The target, a DUF3791 domain-containing protein from Treponema (possibly just one domain of it): MNESMQITFMQLRIIRMFAQKMNNSISQAASLLYENGALNFIRQCFDSLHLEGDEGVYEDVERFLNAKGVTVNA

The starting nanobody, numbered sequentially along the chain: QVQLQESGGGLVQAGGSLRLSCAASGRTDSIVETGWFRQAPGKEREFVAAILTFSGRTNYADSVKGRFTISRDNAKNTVYLQMNSLKPEDTAVYYCAAITVDADNNFYRYWGQGTQVTVSS

Structure prediction before any mutation:
């Protein structure tokens, strides 16, 4: 599996985790992450992020979003 | 639009310690990851350690785990590499590098000029 596909699969798994945590549709979570740069963050930092489990990556993305002023949990 | 400057290199005896610093300036709010790399004469540049800016999560090359610690000063745009139990094979030029959110690829786009670390036996 090439790196581009691995990045895409990670982005999709993280989107699903955010949708579940926010009680949103997959589409709503995807739009939120895309619009706030989180999908690009995953792409840019993939070499570091893929060394972690999905829960760790979720936390890193959440911290990135919080630093941008985006609150993802109620 | 980001400048990186390493400091703290030098000559040290095997078993000794050094602390490297990487000071960032310019548009530092775009930095999402800072890493240390090293290059010994005649070898390819290799990854040493990295730290994510916002979560603080760290990753290390196997060759330095347990001996090197990367950290970030929350109040400064400065990343440190604490190098303990140094070995002659750690001798290299050490570079810091940064990833920014505005890049199209997952590359370290900004690099410092490097600082020499020499470990004598």
């Amino acid at each position: 599996m090439n790196e581009s596909m691995q990045i895409t699969f990670m982005q999709l798994r993280i989107i699903r985790m955010f949708a579940q945590k926010m009680n949103n549709s997959i589409s709503q979570a995807a739009s939120l992450l895309y619009e706030n740069g989180a999908l690009n963050f995953i792409r840019q930092c993939f070499d570091s992020l893929h060394l972690e489990g999905d829960e760790g990556v979720y936390e890193d993305v959440e911290r990135f979003l919080n630093a941008k002023g985006v609150t993802v949990n109620a | 639009q980001v400048q990186l400057q390493e400091s703290g290199g030098g000559l040290v005896q095997a078993g000794g310690s050094l602390r490297l610093s990487c000071a960032a300036s310019g548009r530092t709010d775009s930095i999402v990851e800072t890493g240390w790399f090293r290059q010994a004469p005649g070898k390819e540049r290799e990854f040493v350690a990295a730290i994510l800016t916002f979560s603080g999560r760290t990753n290390y090359a196997d060759s330095v785990k347990g001996r090197f610690t990367i950290s970030r000063d929350n109040a400064k745009n400065t990343v440190y590499l604490q190098m303990n139990s140094l070995k002659p094979e750690d001798t290299a030029v050490y570079y810091c590098a940064a990833i920014t959110v505005d890049a199209d690829n997952n590359f370290y786009r900004y690099w410092g000029q490097g600082t020499q670390v020499t470990v004598s036996s």

The site was mostly helical. It offered a hydrophobic patch around target Phe41, Cys45 and Phe64, with Gln44 and Ser48 nearby, and an acidic stretch made of Glu52, Glu59 and Asp60. Every structure and effect on binding here is a model's best guess, with nothing measured. Each mutant was compared with the parent, meaning the best design up to that point.

The first mutant was Asp29→Ser/Ala103→Asp. Asp29 in CDR1 had no lasting contact, and Ala103 in CDR3 only grazed target Asn40 and Gln44. Predicted affinity decreased sharply, and the model could not place the nanobody reliably. Such sparse contacts did not explain the loss, though either replacement might have disturbed its loop.

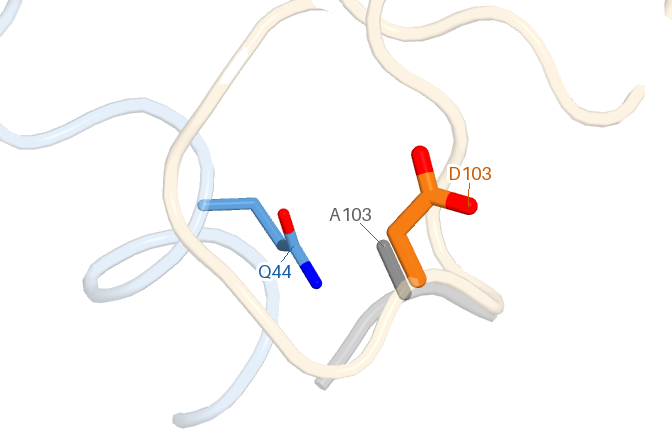
Ala103→Asp near target Gln44, with the old side chain gray, the new one orange and target residues blue. Here and below, any dashes link polar atoms that lie close in one sampled model; the description keeps to bonds found in a majority of the models.

In Phe54→Arg/Asn106→Gly, the CDR2 phenylalanine had rested on target Arg63, Phe64 and Ala67, and the CDR3 asparagine on Gln44. The result was a large decrease in predicted affinity, with no dependable pose. Arginine would bring positive charge to a largely nonpolar spot beside Arg63, and glycine could loosen CDR3, so either may have hurt.

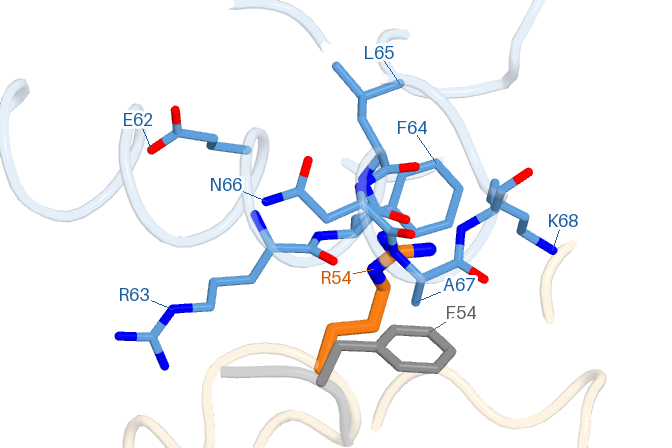
Phe54→Arg laid onto the parent's pose, by target Arg63, Phe64 and Ala67.

Asn59→Gln/Asp104→Gly changed a CDR2 residue lying against target Leu51 and a CDR3 residue that brushed Arg43 and Gln44. Predicted affinity decreased steeply, and the binding mode became uncertain. A longer amide or a floppier loop could have been responsible, but the two were not separated.

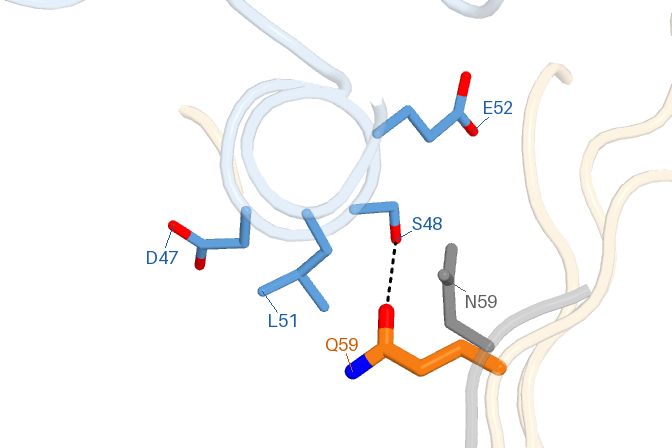
Asn59→Gln among target Asp47, Ser48, Leu51 and Glu52.

Asn59→Tyr altered that same neighbor of target Leu51 on its own. Predicted affinity increased greatly, and this mutant became the parent. The tyrosine lay against target Ser48, Leu49, Leu51 and Glu52 and hydrogen-bonded to Glu52 and Asp60. The nanobody also shifted, bringing its framework Phe47 onto target Asp47 and Leu51, while its Glu33 took over from Val32 and Leu52 against target Cys45. Donating hydrogen bonds to the acidic stretch probably helped, although the new pose may have mattered as much as the side chain.

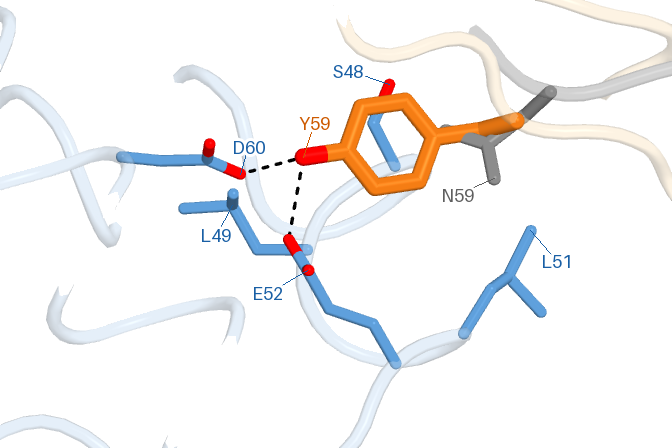
Asn59→Tyr with target Ser48, Leu49, Leu51, Glu52 and Asp60.

Next came Arg57→His/Arg109→Tyr. Arg57 in CDR2 had formed salt bridges with target Glu52, Glu59 and Asp60, and Arg109 in CDR3 had hydrogen-bonded to the Gln44 backbone. Predicted affinity decreased. His57 still hydrogen-bonded to Glu59 and Asp60, but the salt bridges were gone, and Tyr109 merely skimmed Gln44. A short, mostly neutral histidine was probably a weaker partner for the carboxylates, though the lost backbone bond could also have counted.

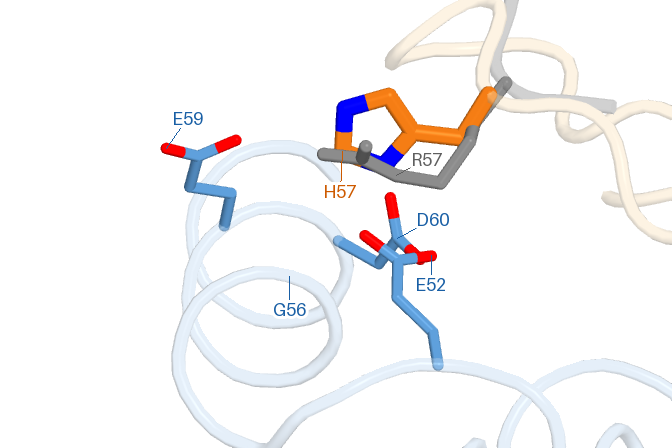
Arg57→His facing target Glu52, Gly56, Glu59 and Asp60.

Phe54→Leu/Phe107→Leu exchanged two aromatic rings. Phe54 had covered target Arg63, Phe64 and Ala67, while Phe107 in CDR3 had touched Gly37, Asn40, Phe41, Gln44 and Phe64. There was a large decrease in predicted affinity. The pose moved, Leu54 held no stable contact, and Leu107 hardly reached Arg43 and Gln44. Shrinking both side chains at once presumably left too little surface against the hydrophobic patch.

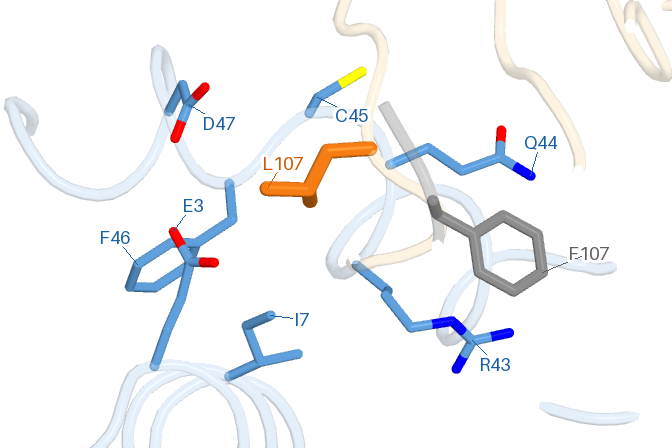
Phe107→Leu near target Arg43, Gln44 and Cys45, with the parent laid onto the mutant's pose.

With Ala50→Pro, the CDR2 residue in question had only a glancing contact with target Ser48. Predicted affinity decreased heavily. Proline touched Ser48 just as lightly, but the nanobody moved and its Phe47 came off target Asp47 and Leu51. Proline restricts the backbone and lacks an amide hydrogen, so it may have distorted the strand leading into the loop.

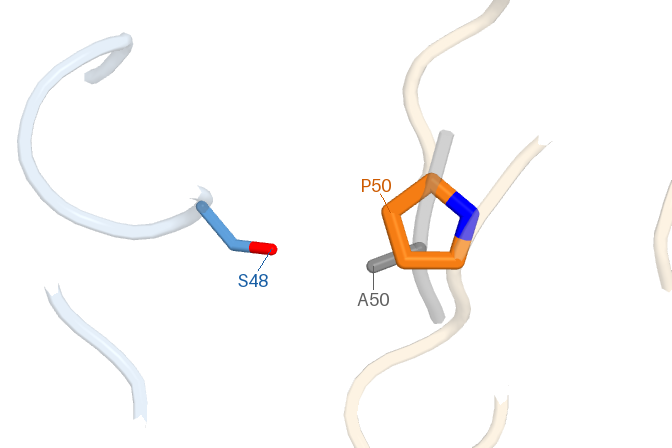
Ala50→Pro next to target Ser48.

Val32→His/Leu52→Glu involved a CDR1 valine sitting on target Phe41 and Phe64 and a CDR2 leucine sitting on Phe41 and Asp60. A large decrease in predicted affinity followed, and no trustworthy complex emerged. Both replacements put polar groups against a hydrophobic surface, and the glutamate may also have been repelled by Asp60.

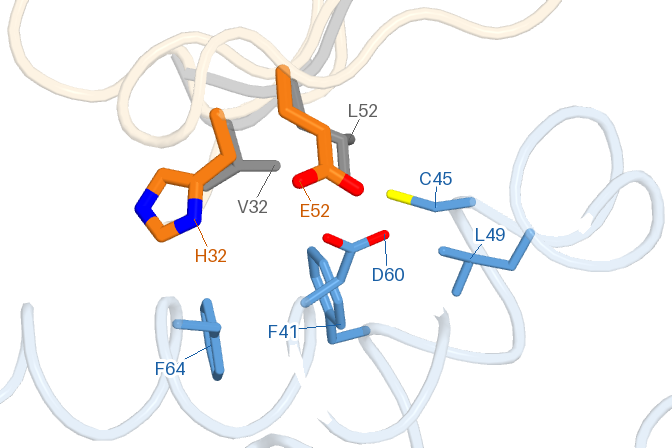
Val32→His/Leu52→Glu laid onto the parent's pose, near target Phe41, Cys45, Leu49, Asp60 and Phe64.

Ser55→His replaced a CDR2 serine that hydrogen-bonded to target Asp60 and leaned on Arg63. This alone decreased predicted affinity drastically and left the pose unresolved. The spot probably suited a small hydroxyl-bearing side chain and had little room for a ring.

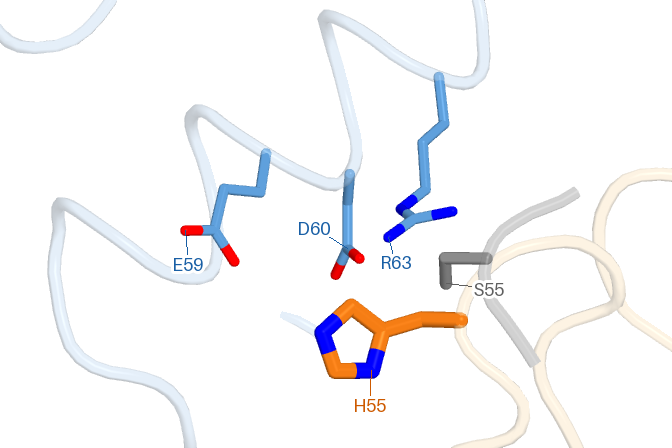
Ser55→His beside target Glu59, Asp60 and Arg63.

Ser55→Arg/Arg57→Asn changed both the serine bonded to target Asp60 and the arginine paired with Glu52, Glu59 and Asp60. Predicted affinity decreased by a wide margin, and the model settled on no convincing arrangement. Net charge was unchanged, which suggested that placement mattered. Arg55 would be bulky and close to target Arg63, while Asn57 could form no salt bridges.

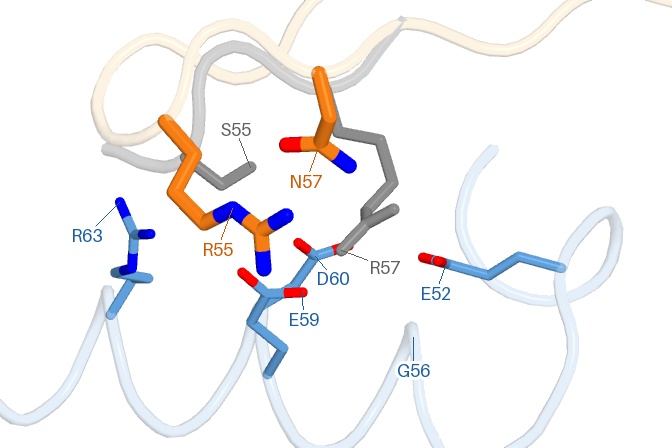
Ser55→Arg/Arg57→Asn laid onto the parent's pose, by target Glu52, Glu59, Asp60 and Arg63.

Arg57→Tyr/Ile99→Asn combined a change at the salt-bridging arginine with one at a CDR3 isoleucine resting on target Gln44 and Cys45. For this pair, predicted affinity decreased strongly and the docking was unreliable. Losing the charge, losing the nonpolar packing, or both could account for that.

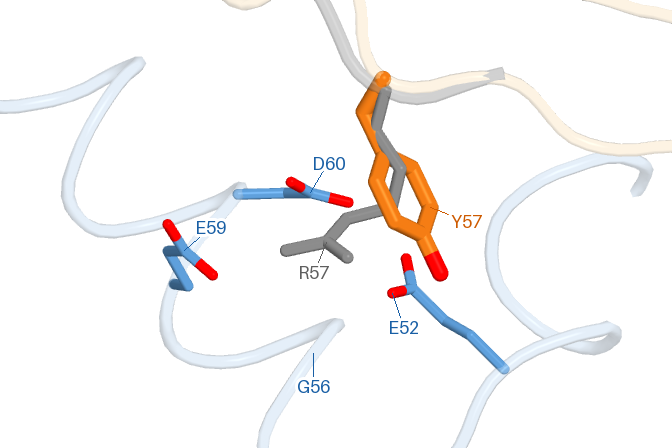
Arg57→Tyr laid onto the parent's pose, opposite target Glu52, Gly56, Glu59 and Asp60.

Tyr108→Asn concerned a CDR3 residue with no persistent contact with the target. Predicted affinity increased, and the replacement was carried forward alongside Tyr59. Asn108 made no lasting contact either, so the interface offered no explanation. An indirect effect on the shape of CDR3 was one possibility.

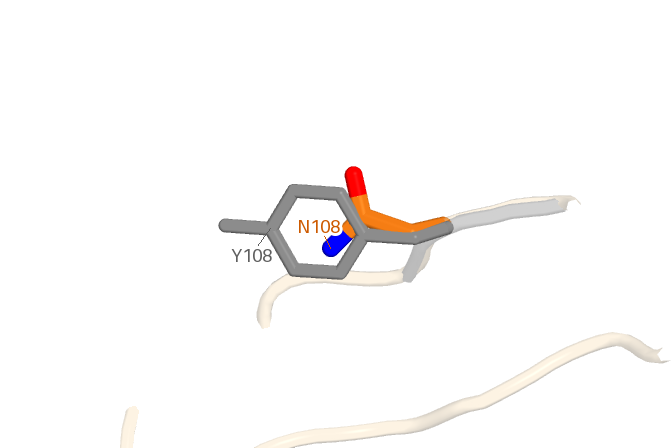
Tyr108→Asn, with no target residue close enough to be drawn.

Leu52→Val shortened the CDR2 side chain that touched target Phe41 and Asp60. Predicted affinity was essentially unchanged, and the parent stayed. Valine kept the Asp60 contact but no longer reached Phe41, and the hydrogen bond from binder Tyr59 to target Glu52 disappeared. The position apparently tolerated a smaller residue that was still nonpolar.

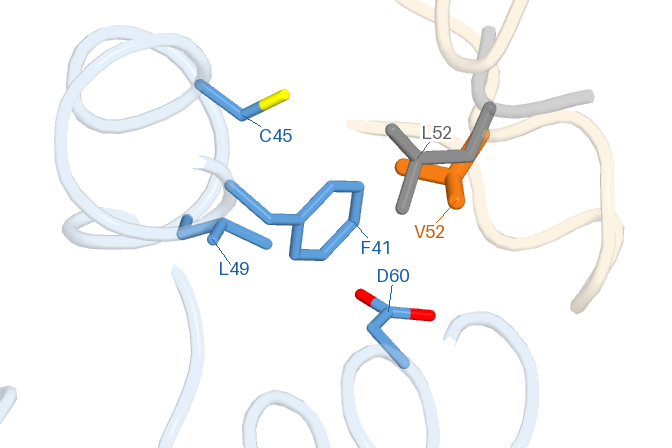
Leu52→Val among target Phe41, Cys45, Leu49 and Asp60.

In Ser55→Thr/Tyr59→Asn, the serine had been bonded to target Asp60, while the tyrosine had lain on Ser48, Leu51 and Glu52 and bonded to Glu52 and Asp60. Predicted affinity increased, making this the new parent. Thr55 kept the Asp60 hydrogen bond and added packing against Glu59, Asp60 and Arg63. Asn59, the original residue, now hydrogen-bonded to Glu52 and to both the side chain and backbone of Ser48, bonds it had lacked at the start. Its value therefore seemed to depend on the surrounding pose, and neither replacement could be credited alone.

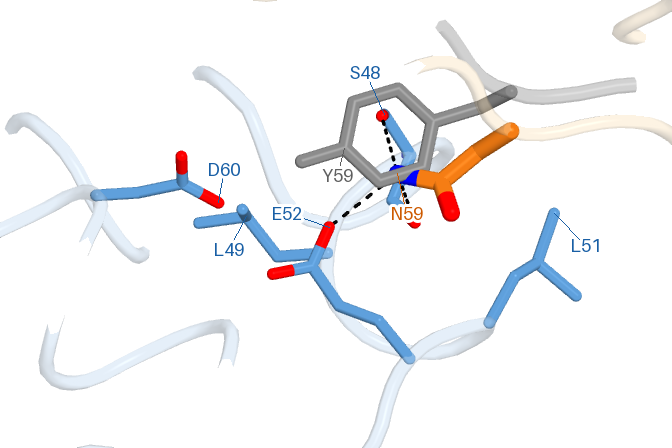
Tyr59→Asn with target Ser48, Leu49, Leu51, Glu52 and Asp60.

Glu33→Gln neutralized a binder residue that lay against target Cys45 and hydrogen-bonded to Ser48. Predicted affinity held about level, so the replacement was not kept. Glutamine preserved the Cys45 contact without the hydrogen bond, implying that neither that bond nor the charge contributed much overall.

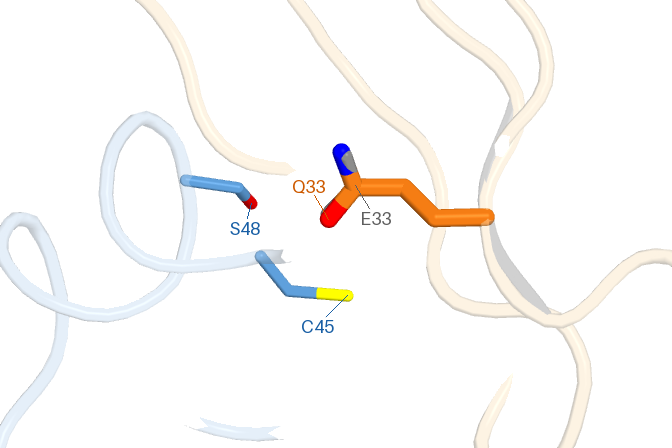
Glu33→Gln by target Cys45 and Ser48.

Phe54→Met swapped out the ring lying on target Arg63, Phe64 and Ala67, at a position whose backbone also bonded to Arg63. Predicted affinity showed no real change, and the parent was retained. Methionine kept the backbone bond and the packing on Arg63 and Ala67. It lost Phe64, which binder Val101 now touched. A long, flexible hydrophobic side chain seemed able to stand in for the ring.

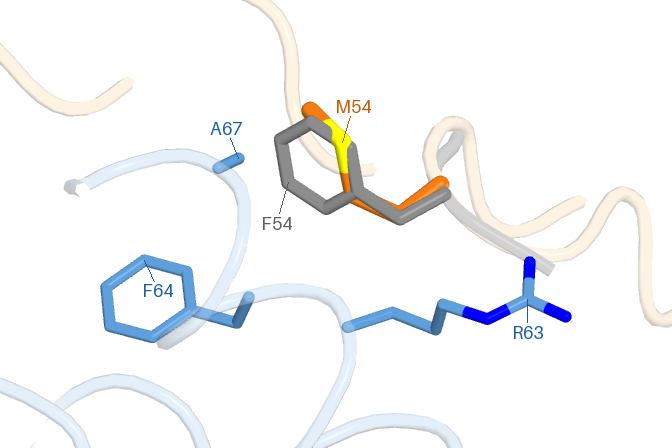
Phe54→Met against target Arg63, Phe64 and Ala67.

Glu33→Gln/Thr55→Ser changed the glutamate contacting target Cys45 and Ser48 together with the threonine contacting Glu59, Asp60 and Arg63. Predicted affinity stayed about the same, and neither replacement was adopted. Gln33 again kept only the Cys45 contact, while Ser55 retained the Asp60 hydrogen bond and gave up the packing. The hydroxyl probably mattered more than threonine's extra methyl group.

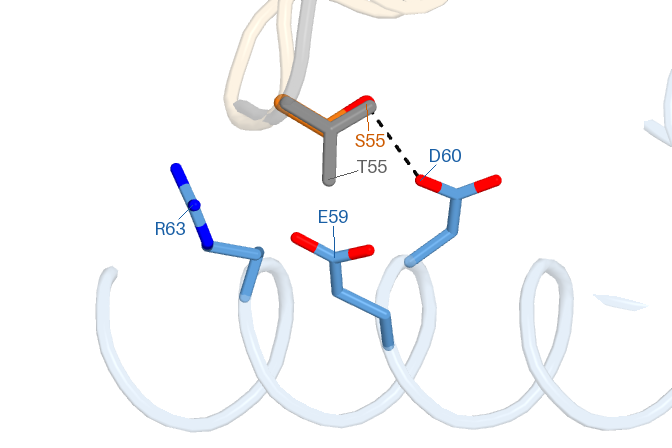
Thr55→Ser near target Glu59, Asp60 and Arg63.

The best design overall differed from the start only by Ser55→Thr/Tyr108→Asn, since position 59 had returned to asparagine. Its predicted affinity was far higher than the starting nanobody's, and its interface was modelled with confidence.

Its sequence: QVQLQESGGGLVQAGGSLRLSCAASGRTDSIVETGWFRQAPGKEREFVAAILTFTGRTNYADSVKGRFTISRDNAKNTVYLQMNSLKPEDTAVYYCAAITVDADNNFNRYWGQGTQVTVSS

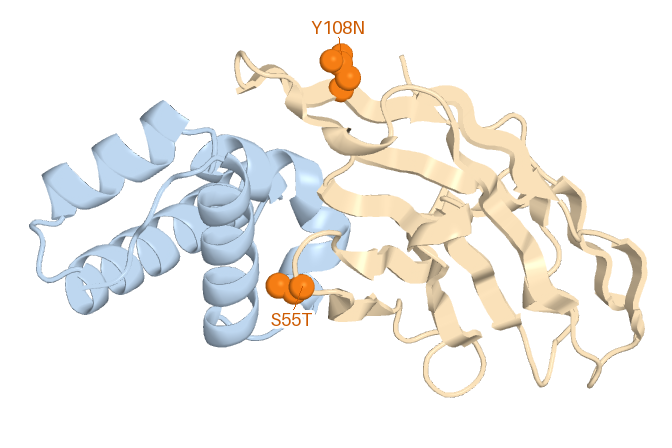
The final complex, with the target pale blue, the nanobody pale orange and the side chains that differ from the start as orange spheres.

Taken together, the predictions favored a binder that covered the hydrophobic patch and complemented the acidic stretch. Binder Val32, Phe54, Ile99 and Phe107 supplied nonpolar surface across target Phe41, Gln44, Cys45 and Phe64, with methionine an acceptable alternative at 54. Leucine or valine served at binder position 52, and framework Phe37 and Phe47 extended the interface onto target Asp47.

On the acidic side, the predictions favored arginine at binder position 57, facing target Glu52, Glu59 and Asp60, and serine or threonine at 55 to bond with Asp60. Position 59 suited a hydrogen-bond donor able to reach target Glu52, whether tyrosine or asparagine, depending on context. Glutamate and glutamine did equally well at 33, and asparagine was preferred to tyrosine at 108 despite staying off the interface.

The clearest things to avoid were proline at 50 and a bulky residue at 55. Mutants that removed Arg57, shrank Phe54 and Phe107 together, or put polar groups on the hydrophobic patch also lost predicted affinity, but each carried two replacements, so the blame for any single one remained uncertain.